Reading the surface of a Nocardia thioredoxin, one substitution pair at a time

The patch of Nocardia thioredoxin that this 80-residue minibinder covers is mostly greasy, with a few charges set into it. Two loop tryptophans, W32 and W35, sit beside the acids D33 and D61. Next to them runs a helix face lined with small alanines (A64, A67, A68), then a loop carrying V72, R73, A74, L75 and P76, with P91, G92 and V93 at the edge.

Target sequence: MSGTLKDVTGASFEREIERSERPVLVLFWAAWDGWAEYQAVLGEVVAGYRGKVDGCRINADEHADTAAKCGVRALPTLVLFDRGVWVAQKPGVRTKEQLIAFIDQHL

Starting binder: GIKMKLTKEEFEKLAEVADEMHKKGRKFFYPPDYDPDTTKVMIDGELLEISGLVSVEITDDFFEITYKDKNGIKTFRQYN

Backbone model:
């Protein structure tokens, strides 16, 4: 039952990401990006980091101002925040191994 | 004629267009990977499928893109 990414909105961004005490991996997505299967993969990877890294997703169609403020131009895009500070981003789809490597280099 | 395929340089220019649009509070998103035959671009809630870029004009008053799709050359303009 792990593997589901929490939905975050512009209204909840401060609470869920900026005030987080842990790193948060954020997927910016839209239905038209064509990568729905990637969300499940990402959820599984994040589940392996329970207690260390949180994961969420933000629908950029609905929250475009939030996506833009985070520097997101292409969809899908992953952004890593650490205790509210933007650390890095990865546009496009990544393999499980690439996701794990990306997360681990920033722990 | 008019250039009918999106070049890699034009695709990479989308990042500059997105930055400028975002500074003006407007929505602009594109796919992460280059595809010379088609690229989906989201502008202010409108999804466009483009296969060629003719011109882009961004002013304080409007945004305009002239592009090619499967049906020919089109112009999309949004006022501020």

In the starting model, the binder's first helix brings A18, D19 and H22 to the target's R73 and A68. Its first strand and the loop after it lay F29, Y30 and P32 across the alanines and the 72–76 loop, and K40, M42 and L47 gather around W32. Every structure and every outcome here is computed; nobody has measured whether these proteins bind.

Does the candidate with H to S at position 22 and K to E at position 40 bind the target less well than the running best, here the starting design?

Prediction: Yes, less well. H22 rested on the target's A68 and R73, and K40 lay against W32. The model gives no reliable placement for the new side chains. One likely factor is charge: E40 puts an acid near the target's own D33 and D61. The starting design stays.

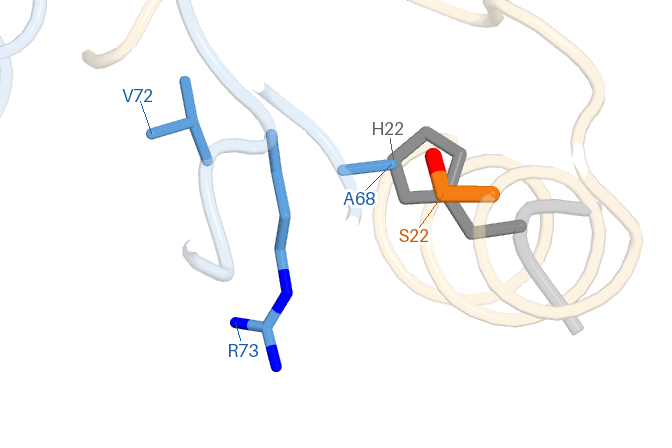
H to S at position 22, laid onto the earlier design's pose, with the old side chain gray, the new one orange and target residues A68, V72 and R73 blue. In every panel, a dashed line is a polar contact in that particular model; the text follows the consensus of the predictions, so the two can differ.

How does the candidate with H to A at position 22 and M to Q at position 42 stack up against the running best on binding?

Prediction: Behind it. H22 is the helix residue over A68 and R73, while M42 is a strand residue touching W32. Again the new contacts can't be read with confidence. Alanine offers much less surface than histidine, and glutamine swaps a greasy side chain for a polar one beside a tryptophan, so either could contribute. The starting design remains the reference.

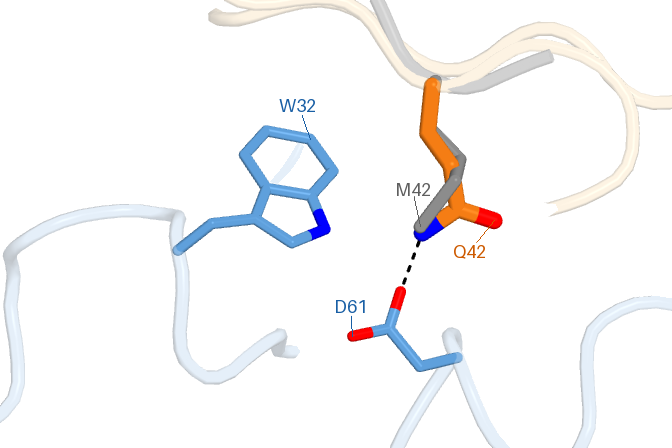
M to Q at position 42, with target residues W32 and D61.

What is the impact of H to W at position 22 together with P to A at position 32 on the binding strength of this binder?

Prediction: Binding strength increases, by a large margin. W22 keeps the contacts with A68 and R73. P32 had touched A74, L75, P76, P91 and G92; A32 keeps only A74 and P91 but gains a backbone hydrogen bond with L75. Elsewhere, the binder's K27 pairs with the target's D65, and its D33 side chain bonds to the backbone of V93, while A18 loses R73. The new polar contacts may explain the gain, though the two substitutions can't be separated. This candidate becomes the running best.

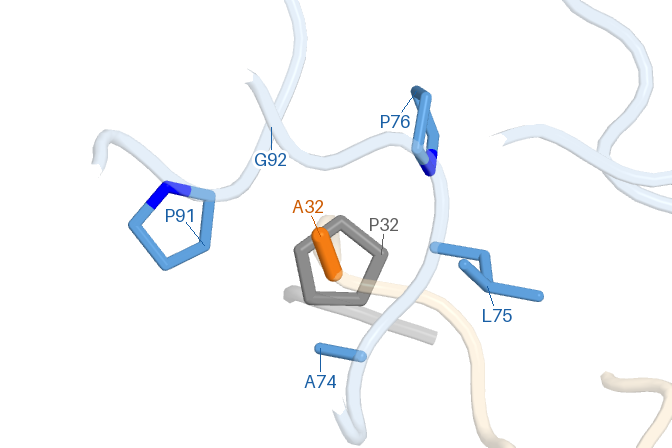
P to A at position 32, with target residues A74, L75, P76, P91 and G92.

Would you be able to tell me whether F to L at position 28 and Y to W at position 30 damage the interface between this binder and the target?

Prediction: Yes, binding likely suffers, and badly. Position 28 makes only marginal contact with R73 before and after. Y30 bonds backbone to backbone with R73 and L75 and lays its side chain on R73 and A74; W30 keeps the backbone bonds and A74 but loses the side-chain contact with R73. Tryptophan's bulk may suit this spot poorly, but the contacts don't fully account for so large a drop. The running best is unchanged.

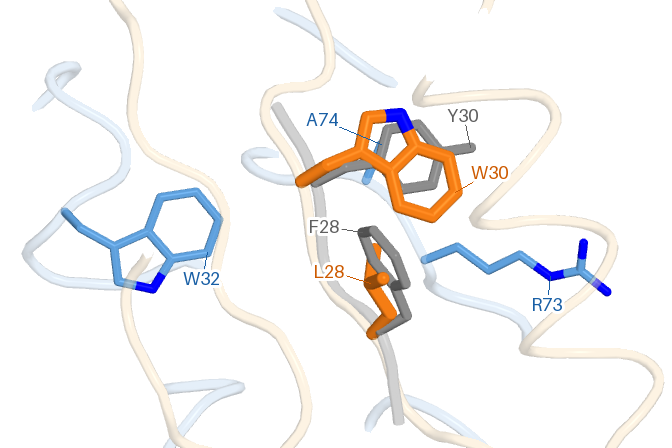
Y to W at position 30 and F to L at position 28, with target residues W32, R73 and A74.

What do Y to M at position 30 and K to D at position 40 do to affinity for the target?

Prediction: They lower it. M30 keeps the backbone bonds with R73 and L75, but its side chain no longer rests on R73 or A74. D40 still touches W32, as K40 did. Losing the aromatic ring at 30 and reversing the charge at 40 are both plausible causes. The running best holds its place.

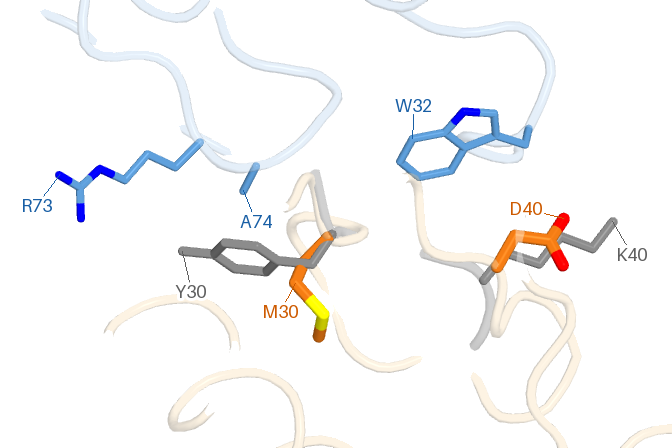
Y to M at position 30 and K to D at position 40, with target residues W32, R73 and A74.

Does the candidate with D to F at position 19 and Y to F at position 30 bind the target less well than the running best?

Prediction: Yes, far less well. On the binder's helix, D19 forms a salt bridge with the target's R73, and Y30 covers the same arginine from the strand. The new contacts are too uncertain to describe. Phenylalanine at 19 has no charge to offer R73, which probably hurts; the share due to Y30F is unknown. The candidate is dropped.

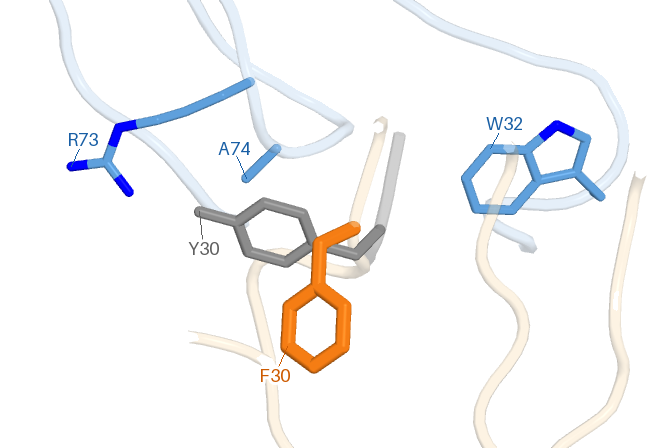
Y to F at position 30, with target residues W32, R73 and A74.

How does the candidate with W to H at position 22 and P to L at position 31 stack up against the running best on binding?

Prediction: Ahead of it. H22, the starting residue restored, touches A68 but not R73, which A18 now contacts instead. P31 met only W32; L31 meets W32 and the target's D33. K27 exchanges its salt bridge with D65 for one with D61, adding a side-chain bond to D61's backbone, while M42 lets go of D61. Leucine's greasy side chain probably suits W32, but the pair shares the credit. This is the new running best.

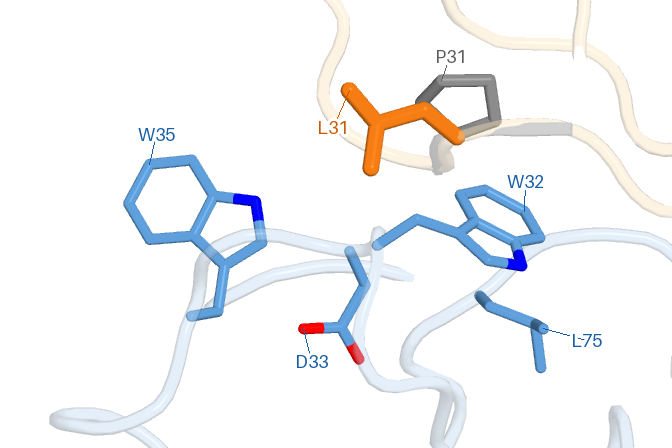
P to L at position 31, with target residues W32, D33, W35 and L75.

What is the impact of D to M at position 33 together with M to V at position 42 on the binding strength of this binder?

Prediction: Binding strength decreases sharply. The binder's D33 sat against the target's W35, and M33 makes no lasting contact. V42 still touches W32, and A32 picks up L75. Valine is shorter than methionine and may fill less space beside W32, but this can't be told apart from the change at 33. The running best stays.

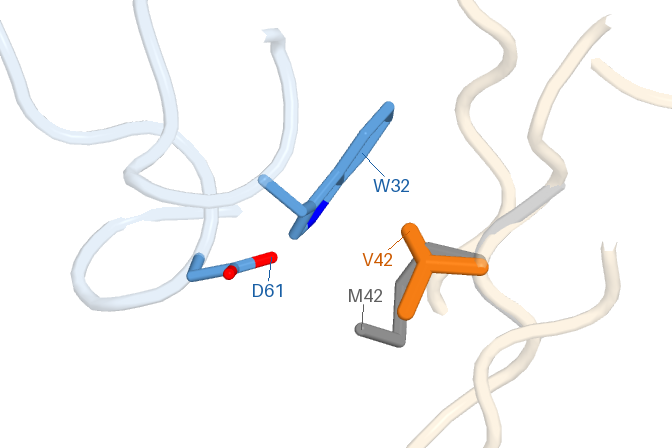
M to V at position 42, with target residues W32 and D61.

Would you be able to tell me whether H to R at position 22 and L to P at position 31 damage the interface between this binder and the target?

Prediction: Yes, binding likely suffers heavily. R22 trades A68 for R73 and a side-chain bond to the backbone of V72. P31 keeps W32 but loses the target's D33. K27 swings from D61 back to D65, and A18 leaves R73. Setting one arginine against another brings like charges together, a probable cost. The earlier design is kept.

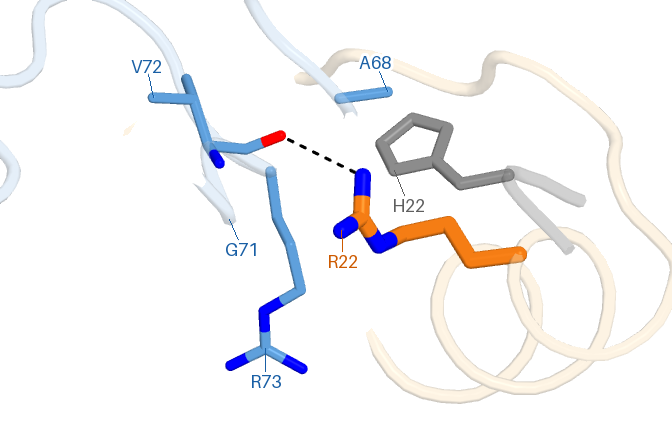
H to R at position 22, with target residues A68, G71, V72 and R73.

What do A to G at position 18 and F to T at position 29 do to affinity for the target?

Prediction: They lower it a great deal. F29 is the broadest contact in the binder, reaching W32, A60, A64, A67, V72, R73 and L75, while A18 touches R73 from the helix. No dependable contacts emerge for the replacements. Threonine is small and partly polar, so it probably can't cover that greasy area. The running best carries on.

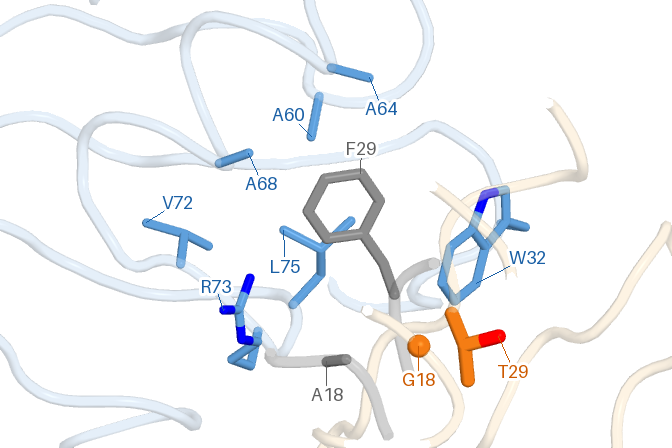
F to T at position 29 and A to G at position 18, with target residues W32, A60, A64, A68, V72, R73 and L75.

Does the candidate with L to V at position 31 and M to L at position 42 bind the target less well than the running best?

Prediction: Yes, less well. V31 still meets W32 and the target's D33, and L42 still meets W32, but F29 loses its contact with W32. Both new side chains are greasy, so the likelier issue is their size or shape. Which one matters more is open. The running best is retained.

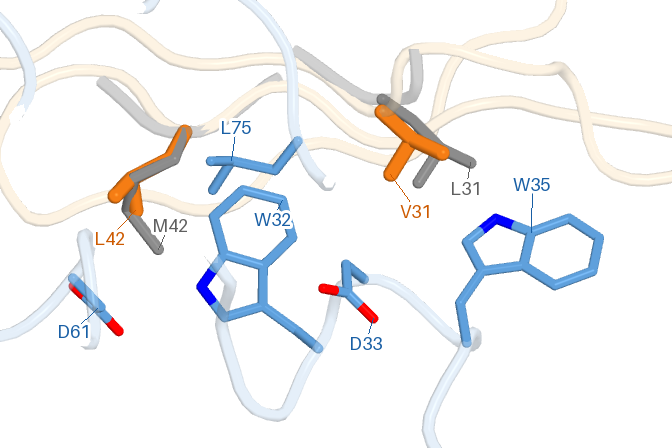
L to V at position 31 and M to L at position 42, with target residues W32, D33, W35, D61 and L75.

How does the candidate with A to P at position 32 and D to N at position 33 stack up against the running best on binding?

Prediction: Roughly level. P32 touches A74, L75, P91 and G92 but gives up the backbone bond with L75. N33 loses W35, and the neighboring Y34 gains the target's R94. The gains may offset the losses. With no improvement, the running best is not replaced.

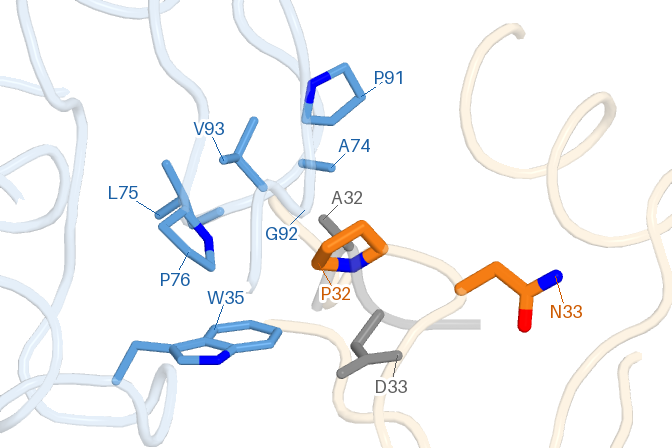
A to P at position 32 and D to N at position 33, with target residues W35, A74, L75, P76, P91, G92 and V93.

What is the impact of D to V at position 33 together with L to Y at position 47 on the binding strength of this binder?

Prediction: Binding strength decreases strongly. V33 still touches W35. Y47 still touches W32 and adds a hydrogen bond to the target's D61, but K27 loses its salt bridge with that same acid. Losing a pairing of opposite charges may cost more than the new bond returns. The candidate is set aside.

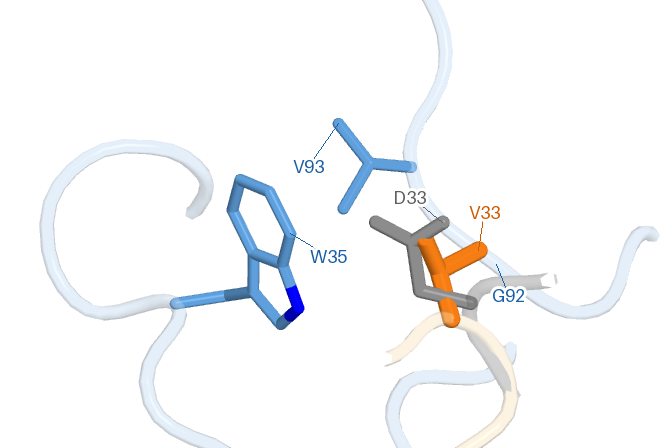
D to V at position 33, with target residues W35, G92 and V93.

Would you be able to tell me whether H to A at position 22 and L to K at position 47 damage the interface between this binder and the target?

Prediction: Yes, binding likely suffers severely. A22 has only a faint contact with A68. K47 still lies on W32, but K40 loses that tryptophan and F29 loses V72. A charged lysine in place of a greasy leucine, and a small alanine in place of histidine, are both plausible causes. The running best stands.

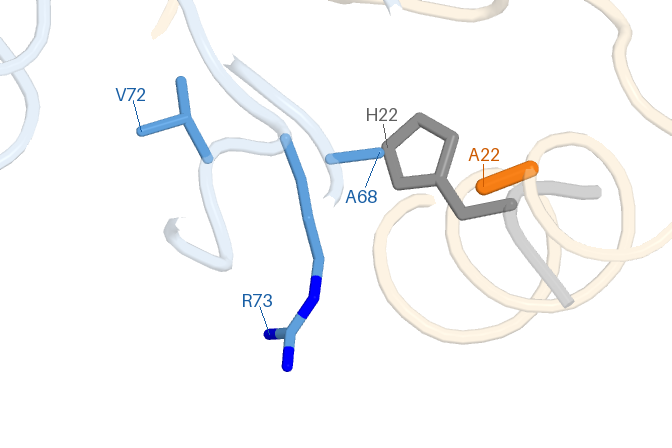
H to A at position 22, with target residues A68, V72 and R73.

What do Y to N at position 30 and M to Q at position 42 do to affinity for the target?

Prediction: They lower it by a wide margin. Y30 covers R73 and A74 and M42 covers W32, and the model can't place their replacements firmly. Both substitutions put a polar amide where a larger ring or a greasier chain had been, which probably weakens the fit. Nothing is carried forward.

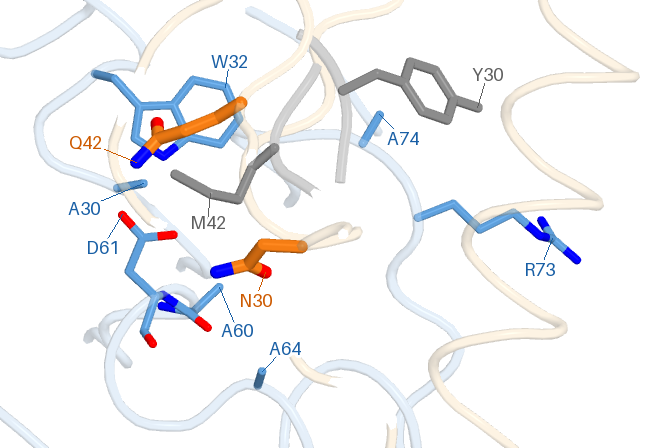
Y to N at position 30 and M to Q at position 42, laid onto the earlier design's pose, with target residues A30, W32, A60, D61, A64, R73 and A74.

Does the candidate with A to V at position 15 and F to I at position 29 bind the target less well than the running best?

Prediction: Yes, far less well. Position 15 had little contact to lose. I29 keeps W32 and L75 and adds A74, but gives up A60, A64, A67, V72 and R73. A18 also loses R73, and K27 shifts from D61 to D65. Isoleucine is greasy but has no aromatic ring, and probably can't span the same area. The running best survives.

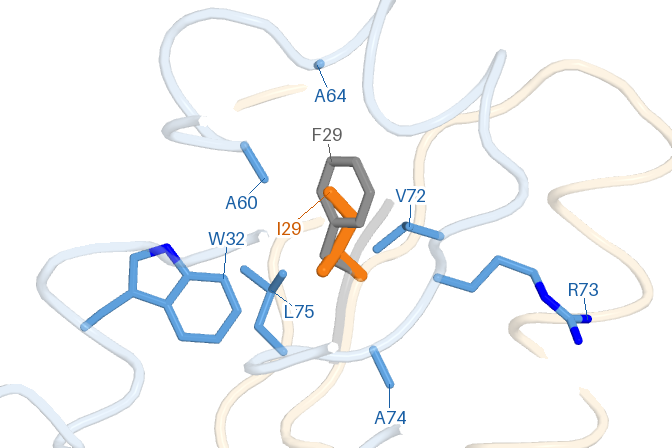
F to I at position 29, with target residues W32, A60, A64, V72, R73, A74 and L75.

How does the candidate with A to W at position 18 and F to N at position 29 stack up against the running best on binding?

Prediction: Far behind it. A18 sat on R73 and F29 spanned the greasy patch; the new contacts are not clear enough to read. Asparagine is small and polar, a probable mismatch for that patch, while W18 may be too bulky for alanine's place. The running best is kept.

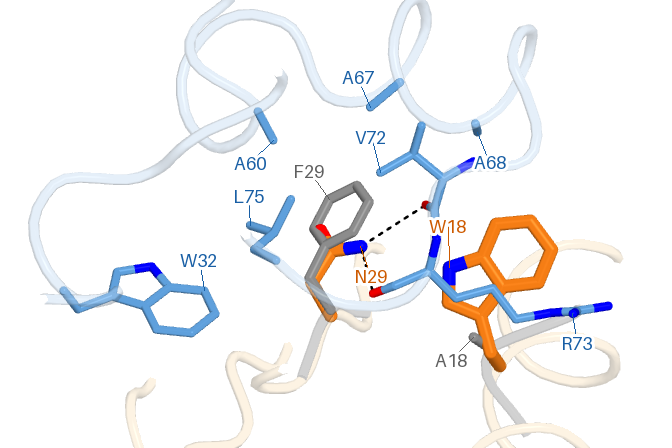
F to N at position 29 and A to W at position 18, with target residues W32, A60, A67, A68, V72, R73 and L75.

The overall best is therefore the candidate with H22, L31 and A32. It differs from the starting design only by P to L at position 31 and P to A at position 32, and is predicted to bind far better.

Final binder: GIKMKLTKEEFEKLAEVADEMHKKGRKFFYLADYDPDTTKVMIDGELLEISGLVSVEITDDFFEITYKDKNGIKTFRQYN

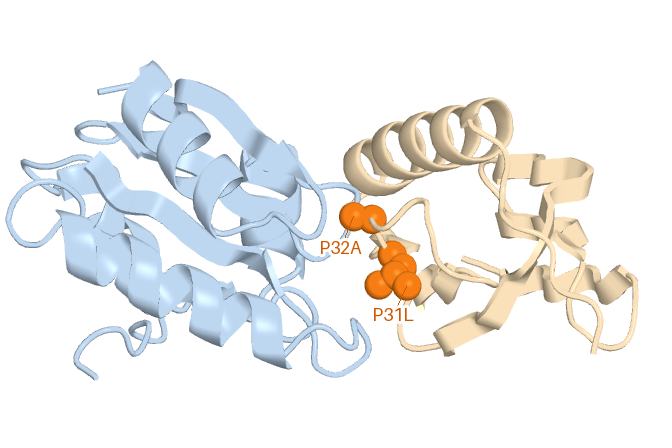
The whole final complex, target pale blue and binder pale orange, with side chains that differ from the start as orange spheres.

What does this target want from a binder? The predictions favor a large aromatic at 29, spread over W32, the alanines and the 72–75 loop: threonine, isoleucine and asparagine all go with large losses, though each came with a partner. They favor tyrosine at 30, where tryptophan, methionine, phenylalanine and asparagine all fall short in pairs. Around W32, they favor leucine at 31, methionine at 42 and leucine at 47, and a lysine rather than an acid at 40.

Charge matters too. An acid at 19 suits the target's R73, and K27 can pair with D61 or D65. At 22, histidine looks sound and tryptophan workable, while serine, alanine and arginine appear only in weaker candidates. Small alanine fits at 18. Position 32 seems to accept alanine or proline, and 33 aspartate or asparagine, but greasy residues at 33 appear only in much weaker candidates. Above all, avoid shrinking or polarizing the side chains over the greasy patch, and avoid placing like charges together. Because the substitutions came in pairs, these are leanings, not proofs.